Editing an antibody Fv against a Leptospiraceae polymer-forming cytoskeletal protein

The starting design is an antibody Fv whose heavy chain lies across the target's strands and adjoining loops, while its light chain meets the N-terminal segment.

Target, a polymer-forming cytoskeletal protein (possibly one domain) from a Leptospiraceae bacterium: MYESKKFTKLGKSLTISDNQITVDEDLFIDCNVNASRIEANNKTIVIGENATVTGEIHGRVVQIIGKLTGNVNADHLIQIEETAELHGDVAAPLIKLASRCRFYGQINYT

Starting design: VH: QVQLQQSGAELMKPGASVKISCKATGYDILLSYMEWVKQRPGHGLEWIGEIDPSTGDTNYNEKFKGKATFTADTSSNTAYMQLSSLTSEDSAVYYCARVSKDYRNQPPYWGQGTSVTVSS VL: DIKMTQSPSSMYASLGERVTITCKASQDVDDYLSWFQQKPGKSPKTLIYRITELADGVPSRFSGSGSGQDYSLTISSLEYEDMGIYYCLQSYSKHSTFGSGTKLEIK

Predicted structure:
């Protein structure tokens, strides 16, 4: 029997409607994406090192390794990695910034 | 640097339960899956299943449903596996392994193993 | 589950010999294929991930190749420290699966 992939790279749970991306599984983005909103319902979004992403980001956990322009809301944790460049505000109960990350915005602990 | 420190060896009686811990340092367990692997003496590696600590969601190999139970405590950065109703077939070394959600950039990391011996 | 067929189950080889171990997956596993080495009494050690990527500290005599359903681990020139059991693992699907292992002995 054919087994489905553990992560989505624009997979079967991806919904594109009115410049929005919604998935019901962990989402790894490692390409350039220009959207108004990217949402992983109760799941993790990883903005990979080769990604330049524009849009409003929402997930349970959001990990930023690459470049993002837009606001980030996470229900649990936002992790901004050393290599990241983020332009926008972040909101989550836990927010962790690596030394030397390039972050330009406000931090809102929720 | 990622490190996974497992709890020590256990000598157990048939019918008992045991809980093995796997404490992570060098990363936040909310960012990864924690997987569990069984190895009986003289046998290969057998995937038991995994937990996503960020959601509490679990996936079990069908063979281990009802035998293994995974939990995680994000405040202590520690994952747990409980084995119930122990028999001699459960005598093995058990490993935890960290598997990142950024699958392209990080190799799996293994704990040192926990020996469980079930004797009458 | 995705079945991983690993061969040979055991082998003898001489120092300096080129050794190849194979895994065949029951379906395409993209690049979610790893190789591990296990020495007696030790935990497994990752050798290769994403088919071809050497893990840190792994000697360059180890290499991985393959695509689709057919994957190989090669040791270009066998050394004494390479004795042990080798496993492949697919982590493409929700339920990861190991190959059955290859015991490598030096004659």
């Amino acid at each position: 029997m054919y087994e489905s992939k553990k992560f989505t790279k624009l997979g079967k749970s991806l919904t594109i409607s009115d410049n929005q991306i919604t998935v019901d599984e962990d989402l790894f983005i490692d390409c350039n994406v220009n959207a108004s909103r990217i949402e992983a319902n109760n799941k993790t979004i990883v903005i990979g090192e080769n990604a330049t992403v524009t849009g409003e980001i929402h997930g349970r956990v959001v990990q930023i390794i690459g470049k993002l322009t837009g606001n980030v809301n996470a229900d649990h944790l936002i992790q901004i990695e050393e290599t990241a460049e983020l332009h926008g505000d972040v909101a989550a109960p836990l927010i962790k910034l690596a030394s030397r990350c390039r972050f330009y915005g406000q931090i809102n602990y929720t | 640097q990622v490190q996974l420190q497992q709890s020590g060896a256990e000598l157990m009686k048939p019918g008992a339960s045991v809980k093995i811990s796997c404490k992570a340092t060098g990363y936040d367990i909310l960012l990864s899956y924690m997987e569990w692997v069984k190895q009986r003496p003289g046998h290969g590696l057998e995937w038991i299943g995994e937990i996503d600590p960020s959601t509490g969601d679990t996936n079990y190999n069908e063979k281990f449903k009802g035998k293994a139970t995974f939990t995680a405590d994000t405040s202590s950065n520690t994952a747990y596996m409980q084995l119930s109703s122990l028999t001699s077939e459960d005598s093995a070394v058990y490993y935890c392994a960290r598997v990142s959600k950024d699958y392209r950039n990080q190799p799996p990391y293994w704990g040192q193993g926990t020996s469980v011996t079930v004797s009458s | 589950d995705i079945k991983m067929t690993q061969s040979p189950s055991s082998m003898y080889a001489s120092l300096g010999e080129r050794v190849t171990i194979t895994c065949k997956a029951s379906q395409d596993v993209d690049d979610y294929l790893s190789w591990f080495q296990q020495k007696p009494g030790k935990s497994p050690k990752t050798l290769i991930y994403r088919i071809t990527e050497l893990a840190d500290g792994v000697p360059s005599r180890f290499s991985g190749s393959g695509s689709g359903q057919d994957y190989s681990l090669t040791i270009s020139s066998l050394e004494y420290e390479d004795m042990g059991i080798y496993y492949c693992l697919q982590s493409y699907s929700k339920h990861s699966t190991f190959g059955s292992g290859t015991k490598l002995e030096i004659k």

Binder residues carry H: (heavy) or L: (light) and are numbered sequentially along each chain; unprefixed residues are the target's. Nothing here is measured in a lab: structures and outcomes are all computed. Each mutant is built on and compared with the reference, the best design so far.

1. H:Gln106, in CDR-H3, has no steady target contact. How would H:Q106R change the interaction? Result: It likely wouldn't change it, and the reference stays. Arginine reaches Gln63 with a hydrogen bond, which apparently adds little.

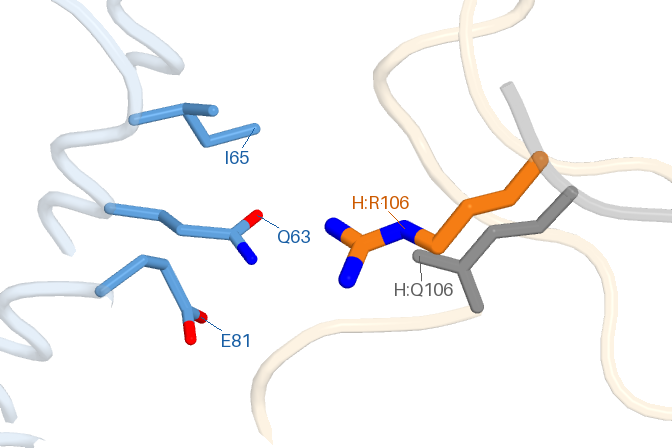
H:Q106R near Gln63, Ile65 and Glu81, with the old side chain gray, the new one orange and target residues blue. Only one of the repeated predictions is pictured each time, with dashes for its possible hydrogen bonds; the discussion ignores those that don't recur across predictions.

2. H:Asn105, in CDR-H3, only grazes Glu49. Is H:N105P likely to gain or lose affinity? Result: Likely to lose a great deal. The mutant cannot be placed with confidence. So faint a contact hardly explains this; proline may distort the loop.

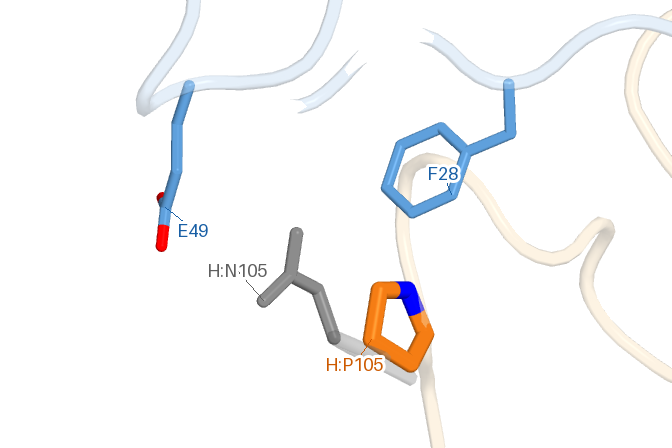
H:N105P laid onto the earlier design's pose, near Phe28 and Glu49.

3. L:Tyr92, in CDR-L3, rests against Ser4 and Lys5 and forms a backbone hydrogen bond with Lys6. What happens to binding with L:Y92K? Result: Predicted binding decreases. No reliable pose emerges, perhaps because a positive charge replaces a ring beside two target lysines.

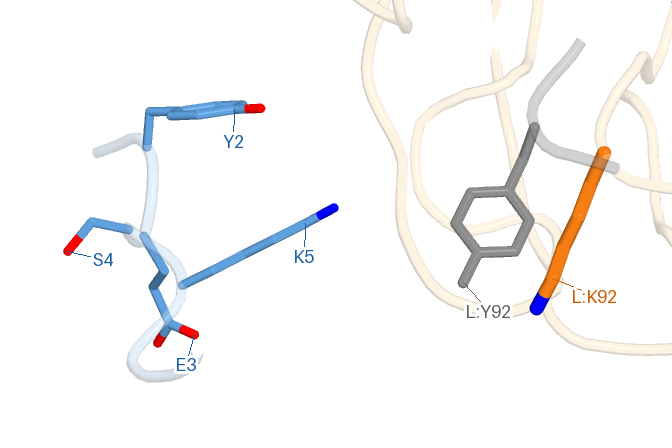
L:Y92K with Tyr2, Glu3, Ser4 and Lys5.

4. H:Tyr33, in CDR-H1, contacts Lys6 and Phe7 and hydrogen-bonds to Asp26. Is H:Y33H positive, negative or null for affinity? Result: Strongly negative, most likely. The pose becomes uncertain. Histidine is probably too short to provide both the packing and the bond.

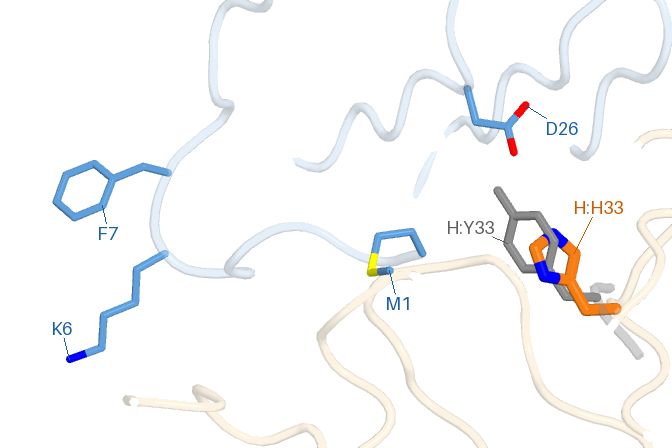
H:Y33H with Met1, Lys6, Phe7 and Asp26.

5. H:Leu30, in CDR-H1, lies against His76 and Leu77. How would H:L30E change the interaction? Result: It is predicted to weaken it greatly. No dependable placement remains, plausibly because a carboxylate suits this nonpolar contact poorly.

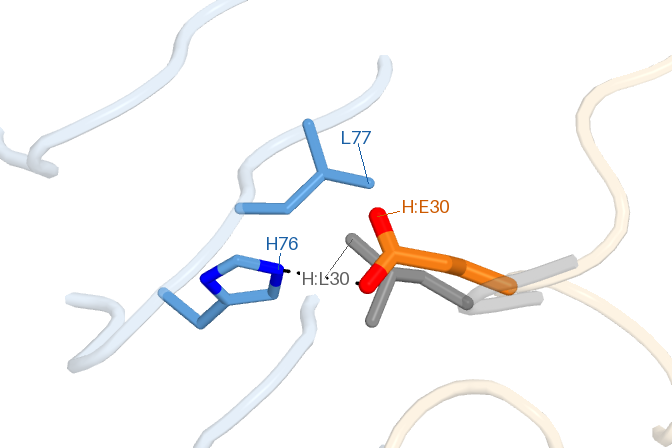
H:L30E beside His76 and Leu77.

6. H:Lys101, in CDR-H3, fits against Asp26 and Thr44, forming a salt bridge with the first and a hydrogen bond with the second. Would H:K101R gain or lose affinity? Result: Likely to lose heavily. The complex is no longer confidently modelled. The charge is unchanged, so arginine's broader tip may not fit.

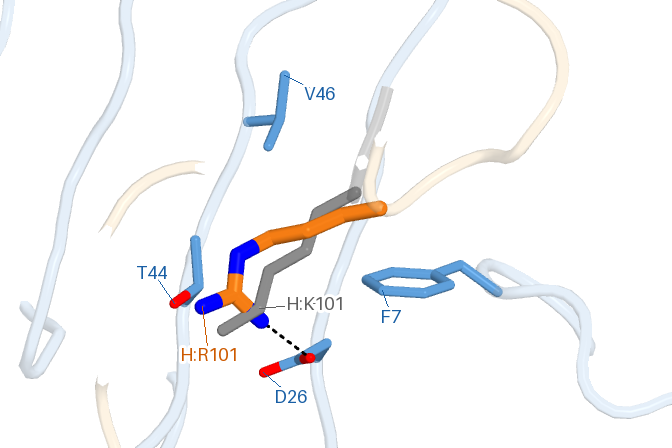
H:K101R among Phe7, Asp26, Thr44 and Val46.

7. H:Asn105 brushes Glu49 from CDR-H3. What happens to binding with H:N105S? Result: Predicted binding falls sharply, with no trustworthy pose. Since serine and proline both fare badly, asparagine may support the loop's shape, though the contacts cannot show this.

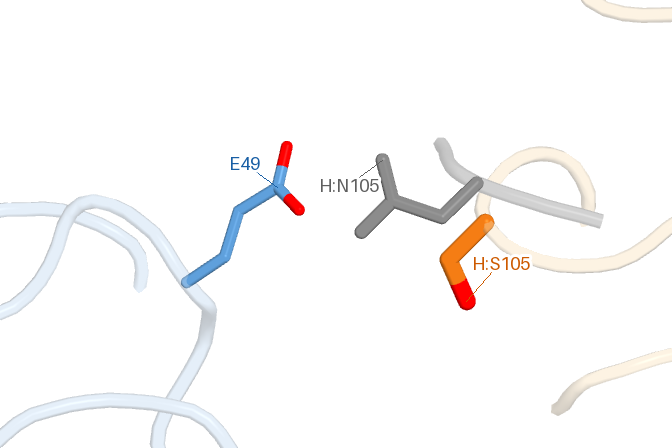
H:N105S near Glu49.

8. H:Leu30 touches His76 and Leu77. How does H:L30F rate for affinity? Result: Very negative, most likely. The mutant finds no convincing position. Taken with the glutamate result, this suggests that the site needs leucine's size and shape as well as its nonpolar character.

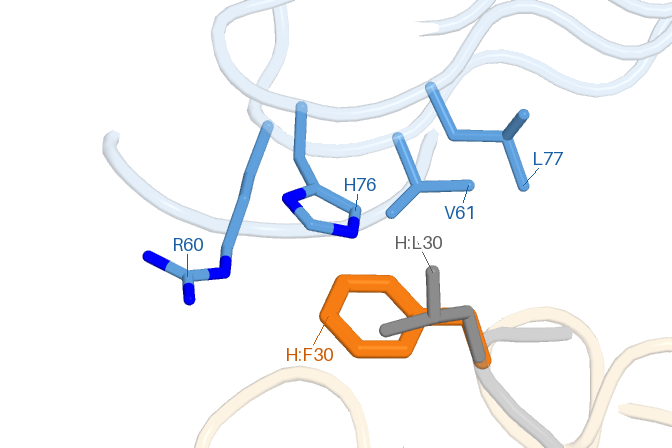
H:L30F with Arg60, Val61, His76 and Leu77.

9. In CDR-H3, H:Asp102 contacts Phe28 and Ile65, while H:Gln106 has no steady partner; in CDR-L1, L:Tyr32 meets Lys5 and Phe7. How would H:D102N, H:Q106R and L:Y32W together change the interaction? Result: They are predicted to strengthen it, and this mutant becomes the reference. H:Asn102 keeps Ile65, L:Trp32 keeps Phe7, H:Arg106 has no steady contact, and L:Asp30 loses its salt bridge to Lys5. Removing a charge beside nonpolar residues may help, but no single edit can be credited; H:Q106R alone made little difference.

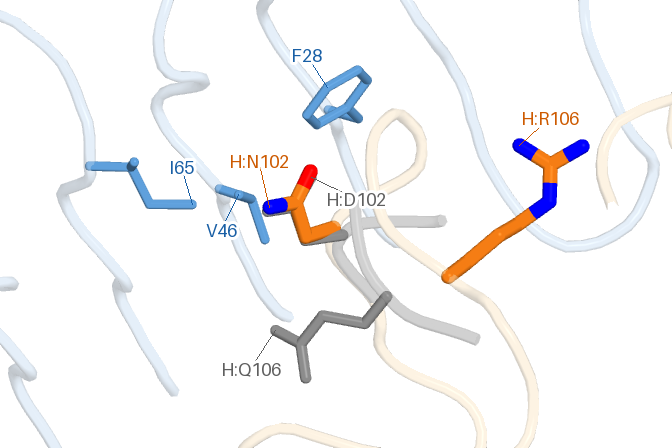
H:D102N and H:Q106R with Phe28, Val46 and Ile65.

10. H:Tyr33 now leans on Phe7 and still bonds to Asp26. Is H:Y33S likely to gain or lose affinity? Result: Likely to lose a lot. The pose is unresolved. Serine keeps a hydroxyl and histidine kept a ring, so the site seems to need both, at tyrosine's length.

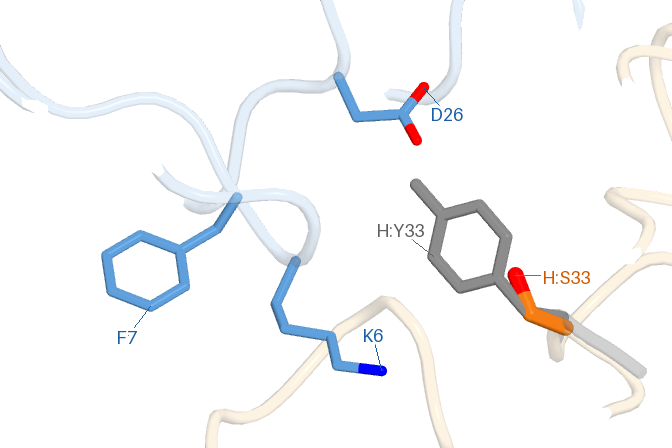
H:Y33S with Lys6, Phe7 and Asp26.

11. L:Trp32, in CDR-L1, sits against Phe7. What happens to binding with L:W32E? Result: Predicted binding increases, and this mutant becomes the reference. Glutamate gives up Phe7 and only skims Lys9. Negative charge may suit this lysine-rich stretch, although no salt bridge from the glutamate appears.

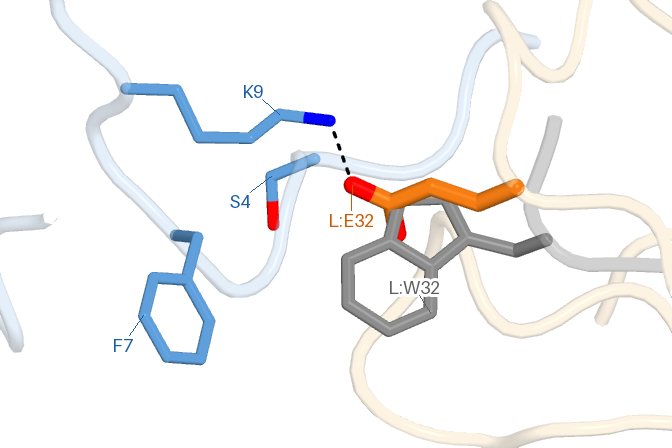
L:W32E with Ser4, Phe7 and Lys9.

12. L:Ser91, in CDR-L3, makes no lasting target contact. Is L:S91L positive, negative or null for affinity? Result: Positive, most likely, and the edit joins the reference. Leucine has no steady contact either, but neighbouring L:Tyr92 gains one with Ser4. The effect may be indirect, through a steadier loop.

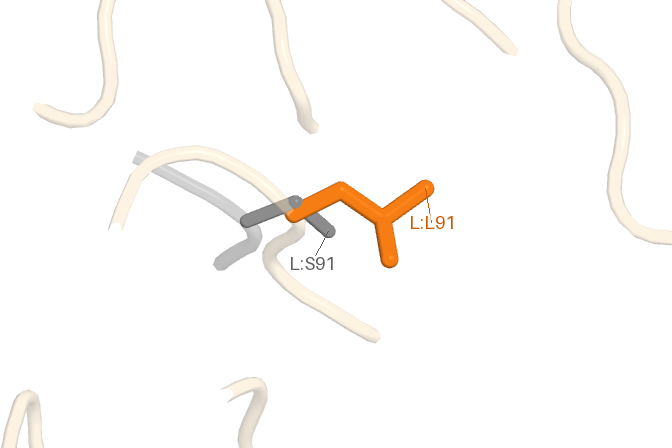
L:S91L, with no target residue close enough to draw.

13. H:Leu31, in CDR-H1, nestles against Gln63, Leu77 and Gln79. How would H:L31S change the interaction? Result: It is expected to weaken it greatly. Serine retains only a faint touch on Gln79, probably leaving a gap. Elsewhere, H:Arg104 gains a salt bridge to Glu49 and L:Tyr92 loses Ser4.

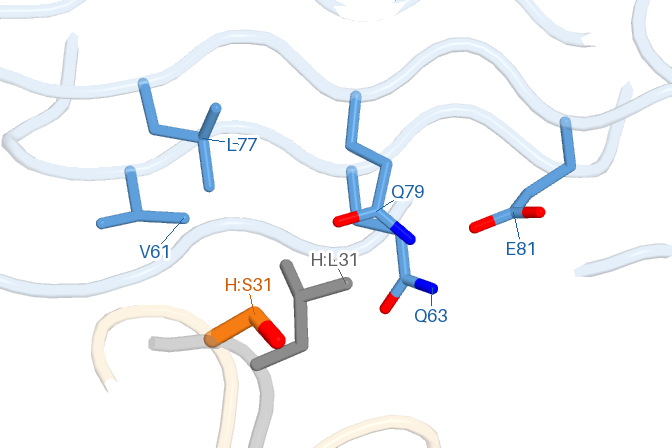
H:L31S with Val61, Gln63, Leu77, Gln79 and Glu81.

14. H:Leu31 covers Gln63, Leu77 and Gln79; H:Tyr103, in CDR-H3, meets Phe7 and Phe28; and L:Gln27, in CDR-L1, contacts Tyr2 and Glu3, hydrogen-bonding to the latter's backbone. Would H:L31G, H:Y103Q and L:Q27I together gain or lose affinity? Result: Likely to lose substantially. No credible pose is found. Shrinking H:Leu31 again and removing an aromatic ring could both hurt, but the three effects cannot be separated.

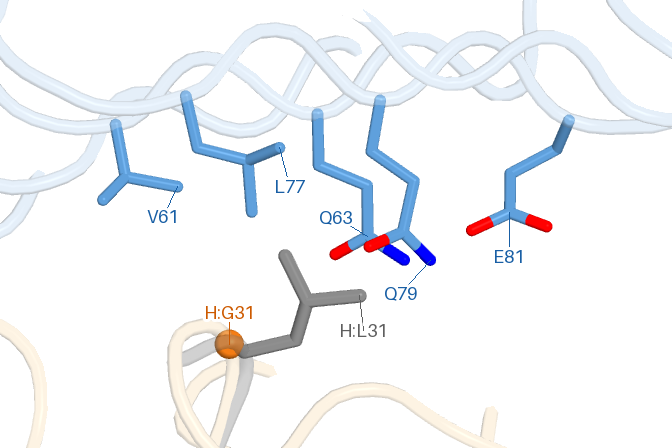
H:L31G with Val61, Gln63, Leu77, Gln79 and Glu81.

15. L:Gln27 touches Tyr2 and Glu3 and bonds to the Glu3 backbone. What happens to binding with L:Q27N? Result: Predicted binding stays about level, and the reference stands. Asparagine keeps only Tyr2. H:Glu50 switches its salt bridge from Lys6 to Lys5, L:Tyr92 gains a backbone bond to Lys5, and L:Ile2 meets Tyr2, while H:Tyr33 loses Lys6 and L:Asp1 loses its bond to Glu3. The target's N-terminus seems to shift, balancing losses with gains.

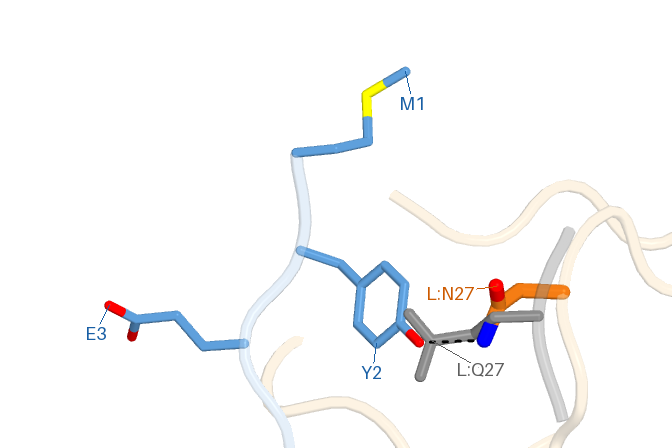
L:Q27N with Met1, Tyr2 and Glu3.

16. H:Arg104, in CDR-H3, forms a salt bridge with Asp30, touches Glu49 and lies near the like-charged Lys12; H:Pro107 and L:Glu32 currently have no steady contacts. How do H:R104E, H:P107E and L:E32Y together rate for affinity? Result: Negative, most likely. H:Glu104 touches Phe28 but faces Asp30 with the same charge, H:Glu107 finds no partner, and L:Tyr32 grazes Phe7 and Lys9. Trading a salt bridge for repulsion is a plausible cause, though not an isolated one.

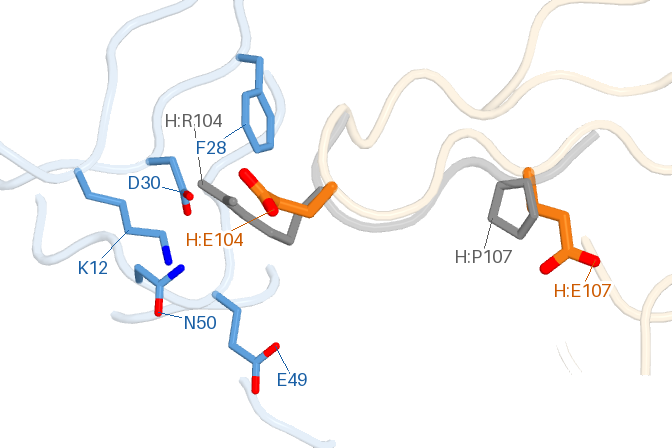
H:R104E and H:P107E with Lys12, Phe28, Asp30, Glu49 and Asn50.

17. H:Glu35, in CDR-H1, forms a salt bridge with Lys6. How would H:E35D change the interaction? Result: It is predicted to weaken it. Aspartate holds no steady contact, and L:Tyr92 loses Ser4. One carbon shorter, the acid probably cannot reach the lysine.

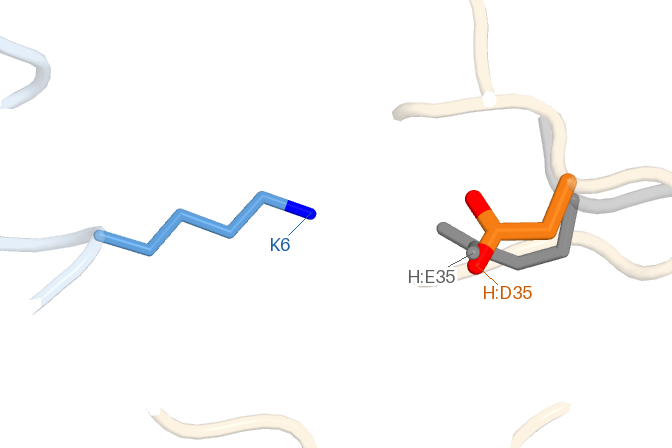
H:E35D near Lys6.

The best design overall is mutant 12, predicted to bind far better than the start. It carries H:D102N, H:Q106R, L:Y32E (by way of tryptophan) and L:S91L, and its interface is confidently modelled.

Final design: VH: QVQLQQSGAELMKPGASVKISCKATGYDILLSYMEWVKQRPGHGLEWIGEIDPSTGDTNYNEKFKGKATFTADTSSNTAYMQLSSLTSEDSAVYYCARVSKNYRNRPPYWGQGTSVTVSS VL: DIKMTQSPSSMYASLGERVTITCKASQDVDDELSWFQQKPGKSPKTLIYRITELADGVPSRFSGSGSGQDYSLTISSLEYEDMGIYYCLQLYSKHSTFGSGTKLEIK

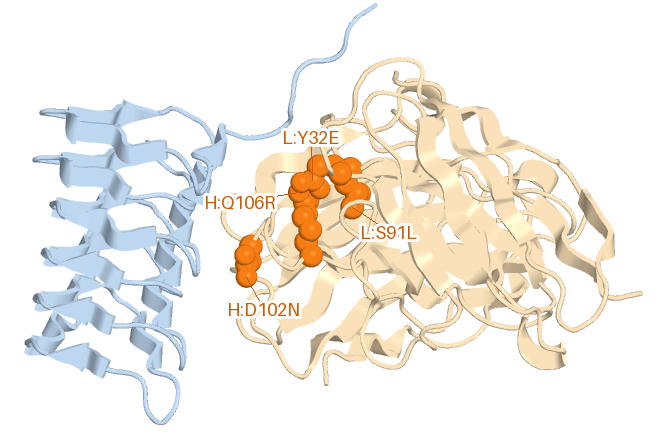
The whole final complex, with the target pale blue, the binder pale orange and side chains that differ from the start as orange spheres.

On the heavy chain, the predictions favor leucines at H:30 and H:31 around Leu77, tyrosine at H:33 and lysine at H:101 for Asp26, and a full-length glutamate at H:35 for Lys6. They also favor asparagine at H:105, despite its scant contact. H:Asn102 by Ile65, H:Tyr103 against Phe7 and Phe28, and H:Arg104 paired with Asp30 belong to the best interface, but these positions were tested only in combination.

On the light chain, they favor tyrosine at L:92 along the N-terminal segment, glutamate over tryptophan at L:32, and leucine over serine at L:91. Some latitude appears at L:27 and H:106. The predictions argue against shrinking the anchoring side chains, putting charge at H:30 or lysine at L:92, and assuming that a similar residue will do: arginine for H:Lys101, aspartate for H:Glu35 and phenylalanine for H:Leu30 all lower predicted binding.